# Mutating a nanobody against a methyltransferase domain protein

The surface covered by the binder in this study consisted of several β-strands, the loops around them and one position on a helix. It offered a mixture of hydrophobic side chains, charged groups and exposed backbone. It belonged to a methyltransferase type 11 domain-containing protein from a Candidatus Acetothermia bacterium, and the binder was a nanobody (VHH) of 113 residues.

Target sequence, which may be one domain of the protein: MSYYGRASARLYSLLIDPLLRKLRERITSLCIAEGVTAALDIACATGAQCRSLHSAGIRSTGIDLAPEMIAAARRISPPEIEYLIGSALELPFPDGTFPGAILSLCLHEHPFIEQDRMVAEAVRVTRPGGAVIVAEYSPPRRPRPEWWLINAIERVAGKEHFRNFRKFVRAGGIVRFEPLLPSIGRRVPIFGGGVTILVARVPKRAA

Starting nanobody sequence: DVQLQASGGGSVQAGGSLRLSCVASQNINSFAYMGWYRQVPGSQRERVALIVGRSTDYAGSVEGRFTISRDNAKNSIYLQMNNLKPEDSAVYYCRAFRDEDYWGQGTQVTVSS

Residues were numbered sequentially along each chain, not by an antibody scheme. On the target, the strands contributed A38, R59, T61, E82, L84 and I85, and the helix contributed R74. The loop residues included P79, R127 and the stretch from P92 to P99. All structures and all effects on binding were computed, not measured. Each mutant was made from the best design so far, called the template, and was compared with it.

(1) With F31R+A32F, the binder was expected to bind less tightly. In the first of its three binding loops, CDR1, an aromatic ring gave way to a positive charge, and the neighbouring methyl group grew into a large aromatic side chain. Neither the starting nanobody nor the mutant could be placed reliably on the target, so no contact could explain the difference. The starting sequence remained the template.

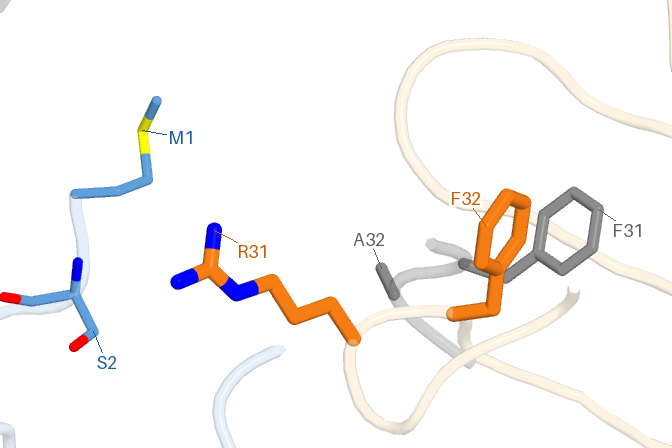
F31R+A32F near target M1 and S2, with the template laid onto the mutant's pose, old side chains in gray, new ones in orange and target residues in blue. These views use one predicted model apiece and draw its polar contacts as dashes; a bond that most other predictions lack is treated as absent in the text.

(2) For A32L, the predicted outcome was a loss of affinity. This mutation enlarged the same CDR1 alanine while leaving F31 in place. The binding mode was again uncertain, so the result only hinted that position 32 was a poor place for bulk. The alanine was kept.

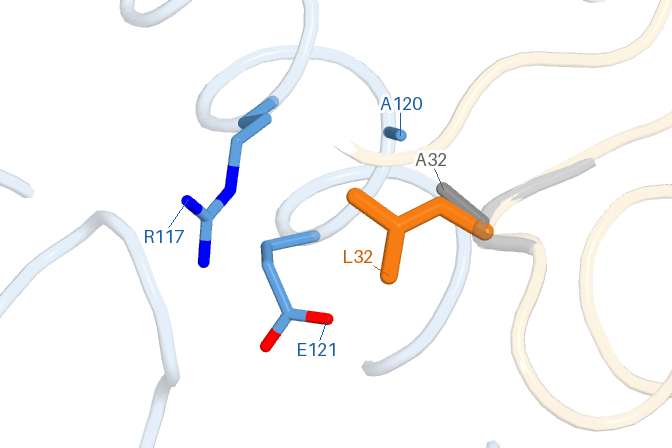
A32L near target R117, A120 and E121, with the template laid onto the mutant's pose.

(3) Y33H lowered the predicted affinity. Histidine kept a ring and the ability to form hydrogen bonds at this CDR1 position, but it was shorter and more polar than tyrosine. Without a dependable model of either complex, the loss could not be traced to any target residue. The template was unchanged.

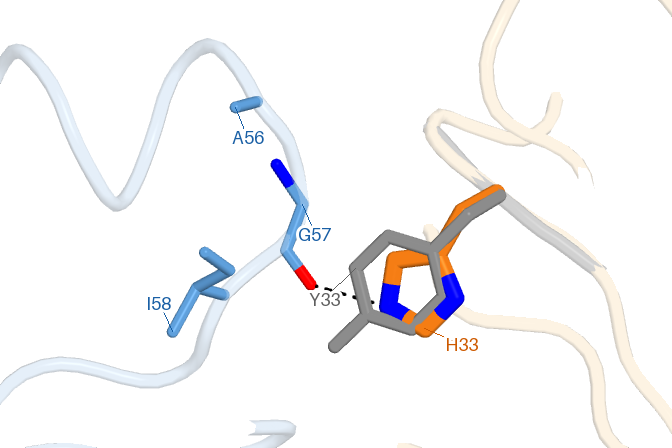
Y33H near target A56, G57 and I58, with the template superimposed on the mutant's pose.

(4) Relative to the template, D57P made the nanobody a poorer predicted binder. Proline removed a negative charge from CDR2 and restricted the backbone. Either change might have mattered, but the binder still had no well-defined position from which to judge. The aspartate stayed.

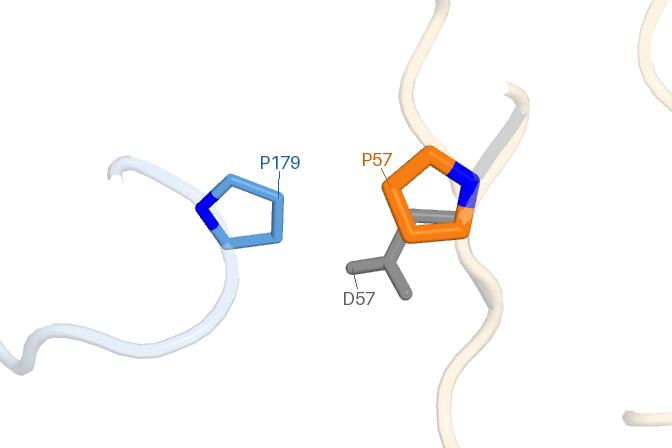
D57P near target P179, with the template superimposed on the mutant's pose.

(5) D99Y was predicted to render the nanobody far more potent at binding the target. Where the template had no settled binding mode, the mutant adopted a well-defined one. Y99, in CDR3, lay against target T97 and R127 and formed a hydrogen bond to the backbone of G96, while its own backbone bonded to that of T97. A longer, uncharged side chain probably lay along this surface more easily than a short aspartate, which is costly to remove from water. This mutant became the template.

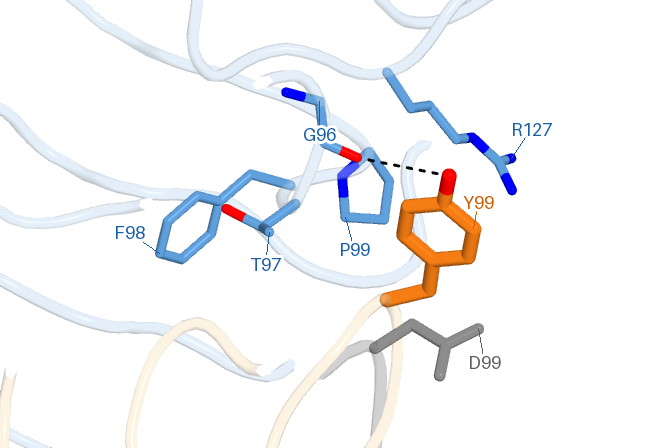
D99Y with target G96, T97, F98, P99 and R127.

(6) With Y33S+F97V, the binder was expected to bind much less tightly. In the template, Y33 formed a hydrogen bond to target T61 and rested on T61, E82 and L84, while F97 of CDR3 contacted target A38 and F98. With both rings replaced by small side chains, the binder could no longer be placed reliably. Lost aromatic packing was a likely cause, although the share of each mutation was unknown. Neither was kept.

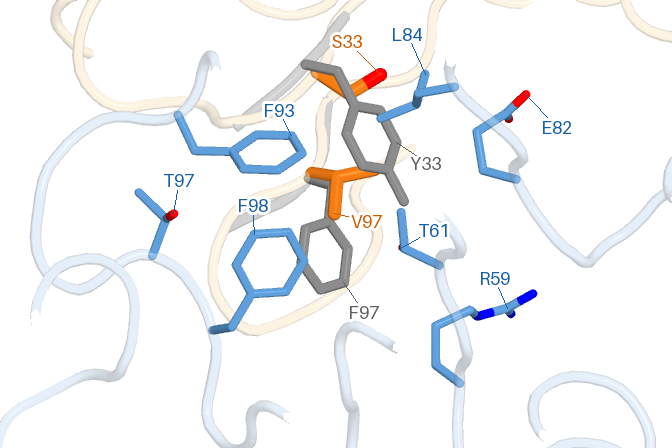
Y33S+F97V laid onto the template's pose, with target R59, T61, E82, L84, F93, T97 and F98.

(7) D57G sharply lowered the predicted affinity. The binder's D57 had formed a salt bridge with target R74, whereas glycine made no consistent contact. Two other contacts also disappeared, one between binder Y33 and target L84 and one between binder R47 and target R74. The aspartate may have steadied this whole region, partly by offsetting the repulsion between the two arginines. D57 was retained.

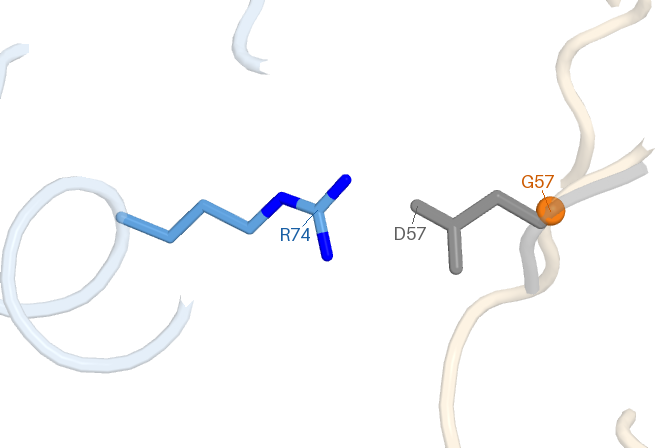
D57G with target R74.

(8) Relative to the template, A32G made the nanobody a roughly equivalent binder in the prediction. Alanine had rested against target F93 and F98, while glycine only grazed P92, F93, P94 and T97. In CDR3, F97 gained contact with target T97, and R98 formed hydrogen bonds to the backbone of target D95 and G96. However, binder R47 lost its contact with target R74, and Y99 lost its bond to target G96. The gains and losses appeared to cancel, and the template stayed as it was.

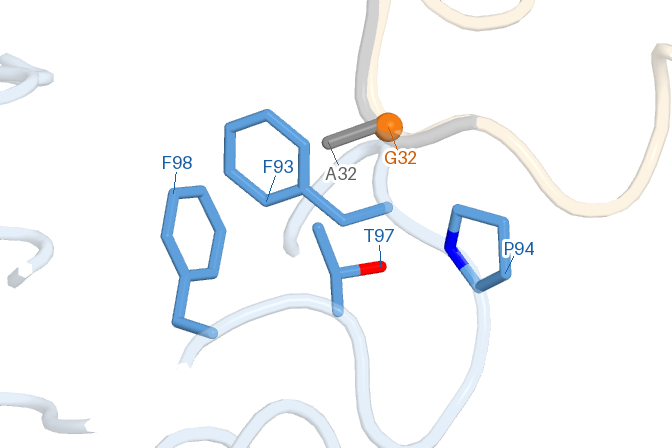
A32G with target F93, P94, T97 and F98.

(9) Y99Q was predicted to leave the nanobody about equally potent at binding. Glutamine preserved both hydrogen bonds to the target backbone and the contacts with T97 and R127. It also reached target P99, although binder R47 no longer touched target R74. An aromatic ring therefore seemed unnecessary here, since another long, neutral, polar side chain could do similar work. The template kept its tyrosine.

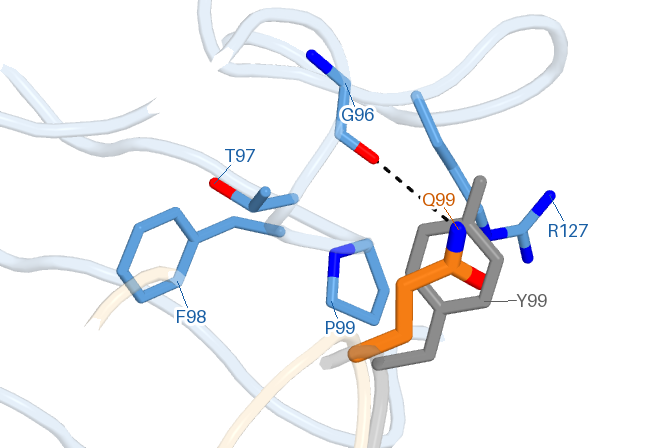
Y99Q with target G96, T97, F98, P99 and R127.

(10) With L50F, the binder was expected to bind less tightly. Leucine at this CDR2 position had contacted target E82, and phenylalanine contacted both E82 and L84, so the contacts alone did not explain the loss. One possibility was that the rigid ring fitted awkwardly into a patch also used by the binder's Y33. The mutation was discarded.

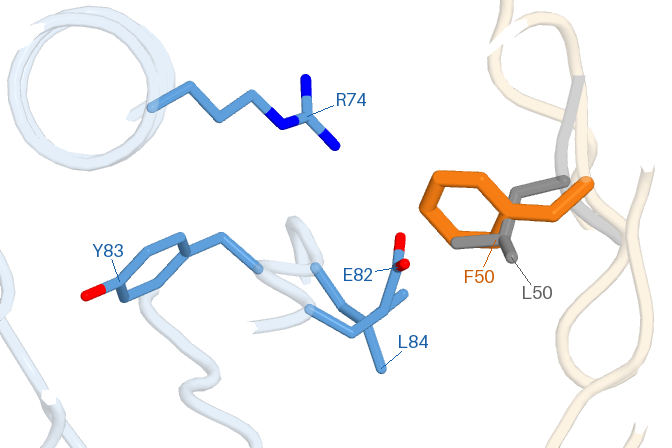
L50F with target R74, E82, Y83 and L84.

(11) For A32V, the predicted outcome was a large loss of affinity. Alanine had fitted against target F93 and F98, but with valine the complex had no dependable arrangement. Since glycine had been tolerated and leucine had been unfavourable in the starting sequence, the simplest inference was that position 32 had room for little more than a methyl group. Valine was not carried forward.

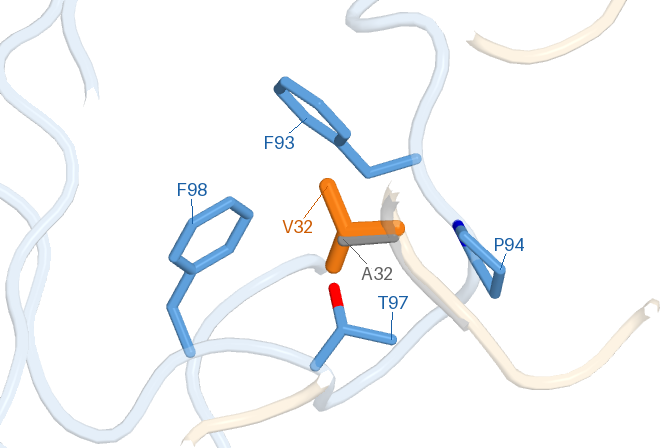
A32V laid onto the template's pose, with target F93, P94, T97 and F98.

(12) A32Y+Y99S greatly lowered the predicted affinity. The template had touched target F93 and F98 through A32, and target G96, T97 and R127 through Y99, whereas the mutant had no clear binding mode. Tyrosine was probably too large for a position that had not accepted valine, and serine may have been too short to replace Y99. The two effects could not be separated, and both mutations were dropped.

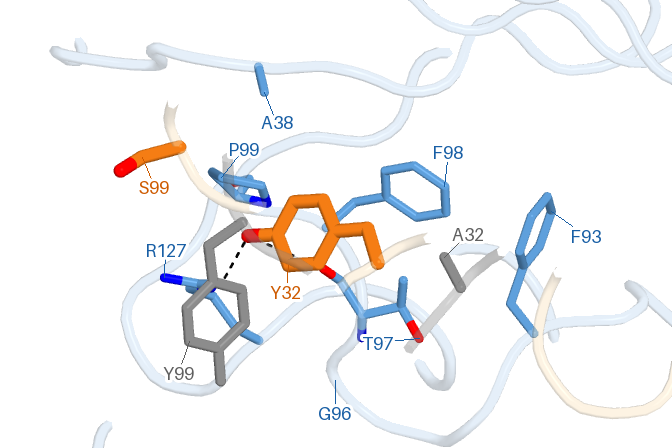
A32Y+Y99S with target A38, F93, G96, T97, F98, P99 and R127.

(13) Relative to the template, V52H+Y99D made the nanobody a far poorer predicted binder. V52, in CDR2, had occupied a hydrophobic patch formed by target L84, P92 and F93, and histidine put a polar ring in its place. Y99D restored the starting aspartate where tyrosine had engaged target G96, T97 and R127. Like the starting nanobody, the mutant could not be positioned with confidence. The reversion might have been enough to cause this, so little was learned about histidine itself. The template was retained.

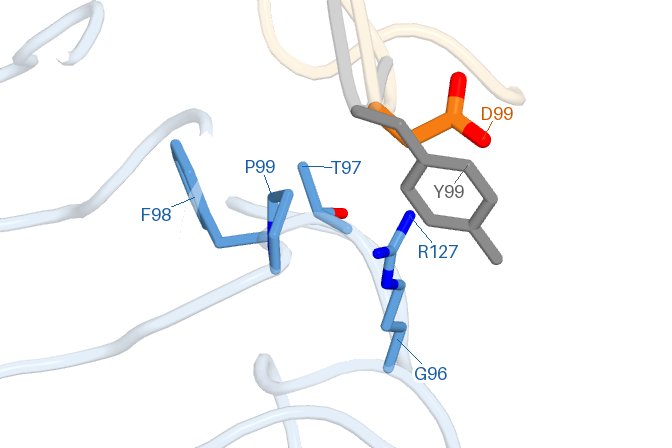
Y99D with target G96, T97, F98, P99 and R127.

(14) A32G+L50I was predicted to render the nanobody more potent at binding. Glycine again exchanged alanine's packing against target F93 and F98 for light contact with P92, F93, P94 and T97. Binder F97 gained contact with target T97, and Y99 lost its bond to target G96. Isoleucine kept leucine's contact with target E82 and added L84. Because A32G alone had made little difference, the gain pointed to L50I, either by itself or together with glycine. Phenylalanine had also reached L84, so the compact, branched shape of isoleucine probably mattered more than the added contact alone. The new template carried A32G+L50I+D99Y.

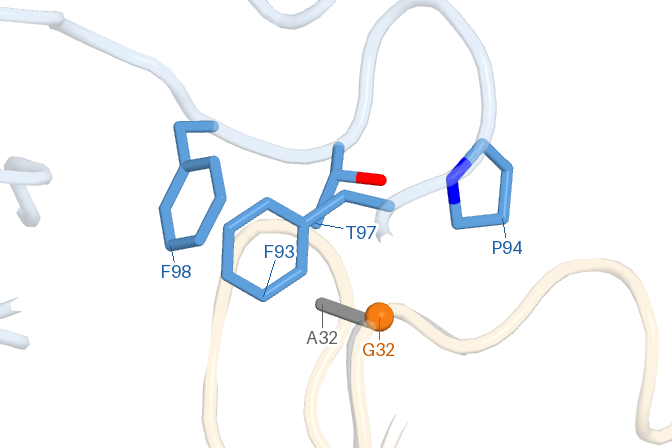
A32G with target F93, P94, T97 and F98.

(15) With G53V, the binder was expected to bind much less tightly. Glycine in CDR2 had only brushed target P92, and valine made fuller contact with it. Binder R54 gained a salt bridge with target E90 and Y99 regained its bond to target G96, but V52 lost contact with target F93. These changes did not readily account for so large a loss. Valine may have distorted a loop that depended on the small size or backbone freedom of glycine. G53 was kept.

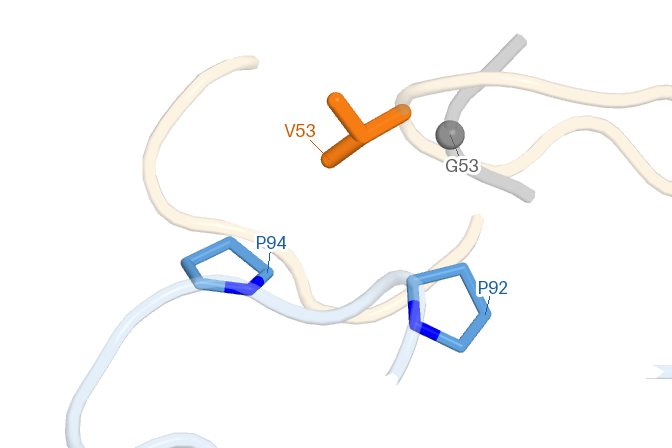
G53V with target P92 and P94.

(16) For N29L+D101Q, the predicted outcome was a large loss of affinity. Position 29, in CDR1, only skimmed target P94 with either side chain. In CDR3, D101 had formed a salt bridge with target R59, and glutamine still touched that arginine but offered only a neutral hydrogen bond. Loss of the charge pair was the more visible explanation, although an effect of N29L could not be excluded. Neither mutation was adopted.

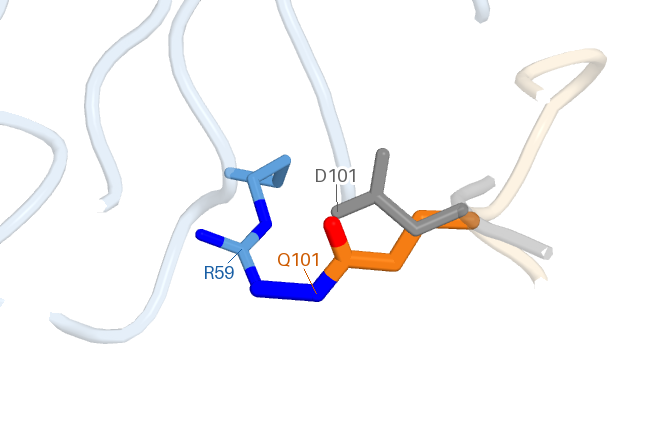
D101Q with target R59.

(17) V52Y raised the predicted affinity. Valine had contacted target L84, P92 and F93. Tyrosine kept L84 and P92, gave up F93, and both packed against I85 and formed a hydrogen bond to its backbone. It probably suited the site because its ring could cover hydrophobic surface while its hydroxyl reached a polar group on the strand. V52Y was added to the template.

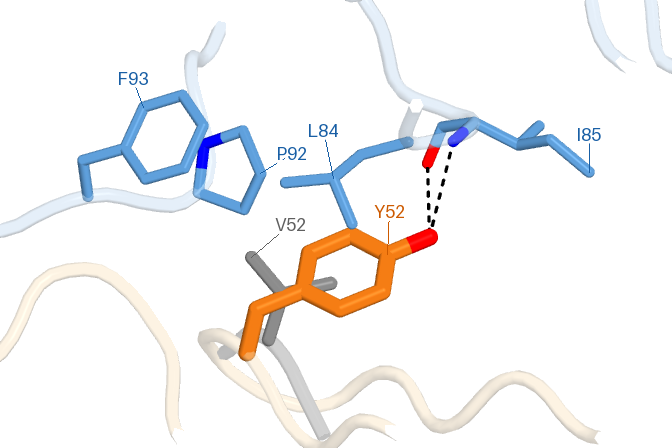
V52Y with target L84, I85, P92 and F93.

(18) Relative to the template, Y33F+Y52L made the nanobody a far poorer predicted binder. Y33 had been hydrogen-bonded to target T61 and Y52 to the backbone of target I85, and both had rested on L84. The replacements were hydrophobic but lacked hydroxyl groups, and the mutant had no reliable placement. This suggested that at least one hydroxyl, or the ring at position 52, was important, without showing which. Both tyrosines were retained.

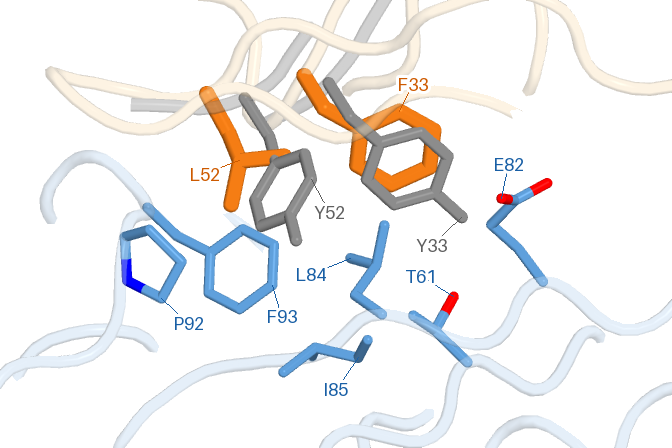
Y33F+Y52L laid onto the template's pose, with target T61, E82, L84, I85, P92 and F93.

The best design overall carried A32G+L50I+V52Y+D99Y. It was predicted to bind far better than the starting nanobody, and its interface was modelled with confidence.

Final nanobody sequence: DVQLQASGGGSVQAGGSLRLSCVASQNINSFGYMGWYRQVPGSQRERVAIIYGRSTDYAGSVEGRFTISRDNAKNSIYLQMNNLKPEDSAVYYCRAFRYEDYWGQGTQVTVSS

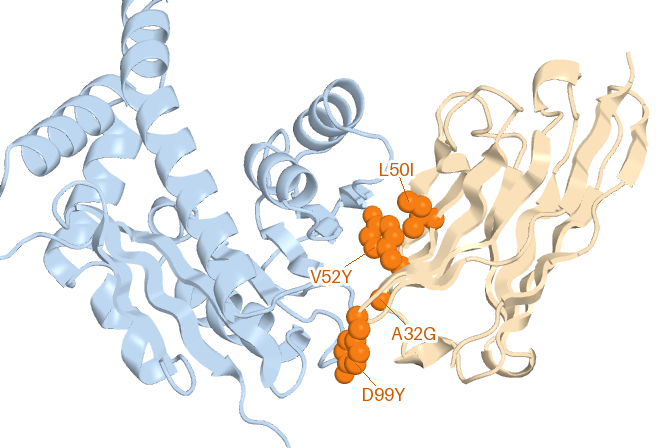
The whole final complex, with the target in pale blue, the binder in pale orange and the side chains that differ from the start as orange spheres.

On the target's strands, the predictions favoured a binder that combined packing with hydrogen bonds. Binder Y33, I50 and Y52 converged on target L84, with Y33 bonded to T61 and Y52 to the backbone of I85. On the target's loops, they favoured a long, neutral, polar side chain at binder position 99, either tyrosine or glutamine, lying against T97 and R127. Beside it in the final model, binder F97 covered target A38, R59, T97 and F98, and binder R98 bonded to the backbone of target D95 and G96.

The predictions also favoured keeping acidic side chains opposite the target's arginines: D57 against R74 and, on the less direct evidence of a double mutant, D101 against R59. Target E82 was met by a salt bridge from binder R95 and a hydrogen bond from framework Y37, although neither position was varied.

The changes the predictions disfavoured were side chains larger than alanine at binder position 32, phenylalanine at 50, valine in place of G53, loss of the aspartate at 57 and an aspartate at 99. Replacing Y33 together with F97 or Y52 was also costly. Extra contacts did not by themselves improve predicted binding, and the preferred binder stayed small at positions 32 and 53 while presenting larger, hydrogen-bonding side chains at 33, 52 and 99.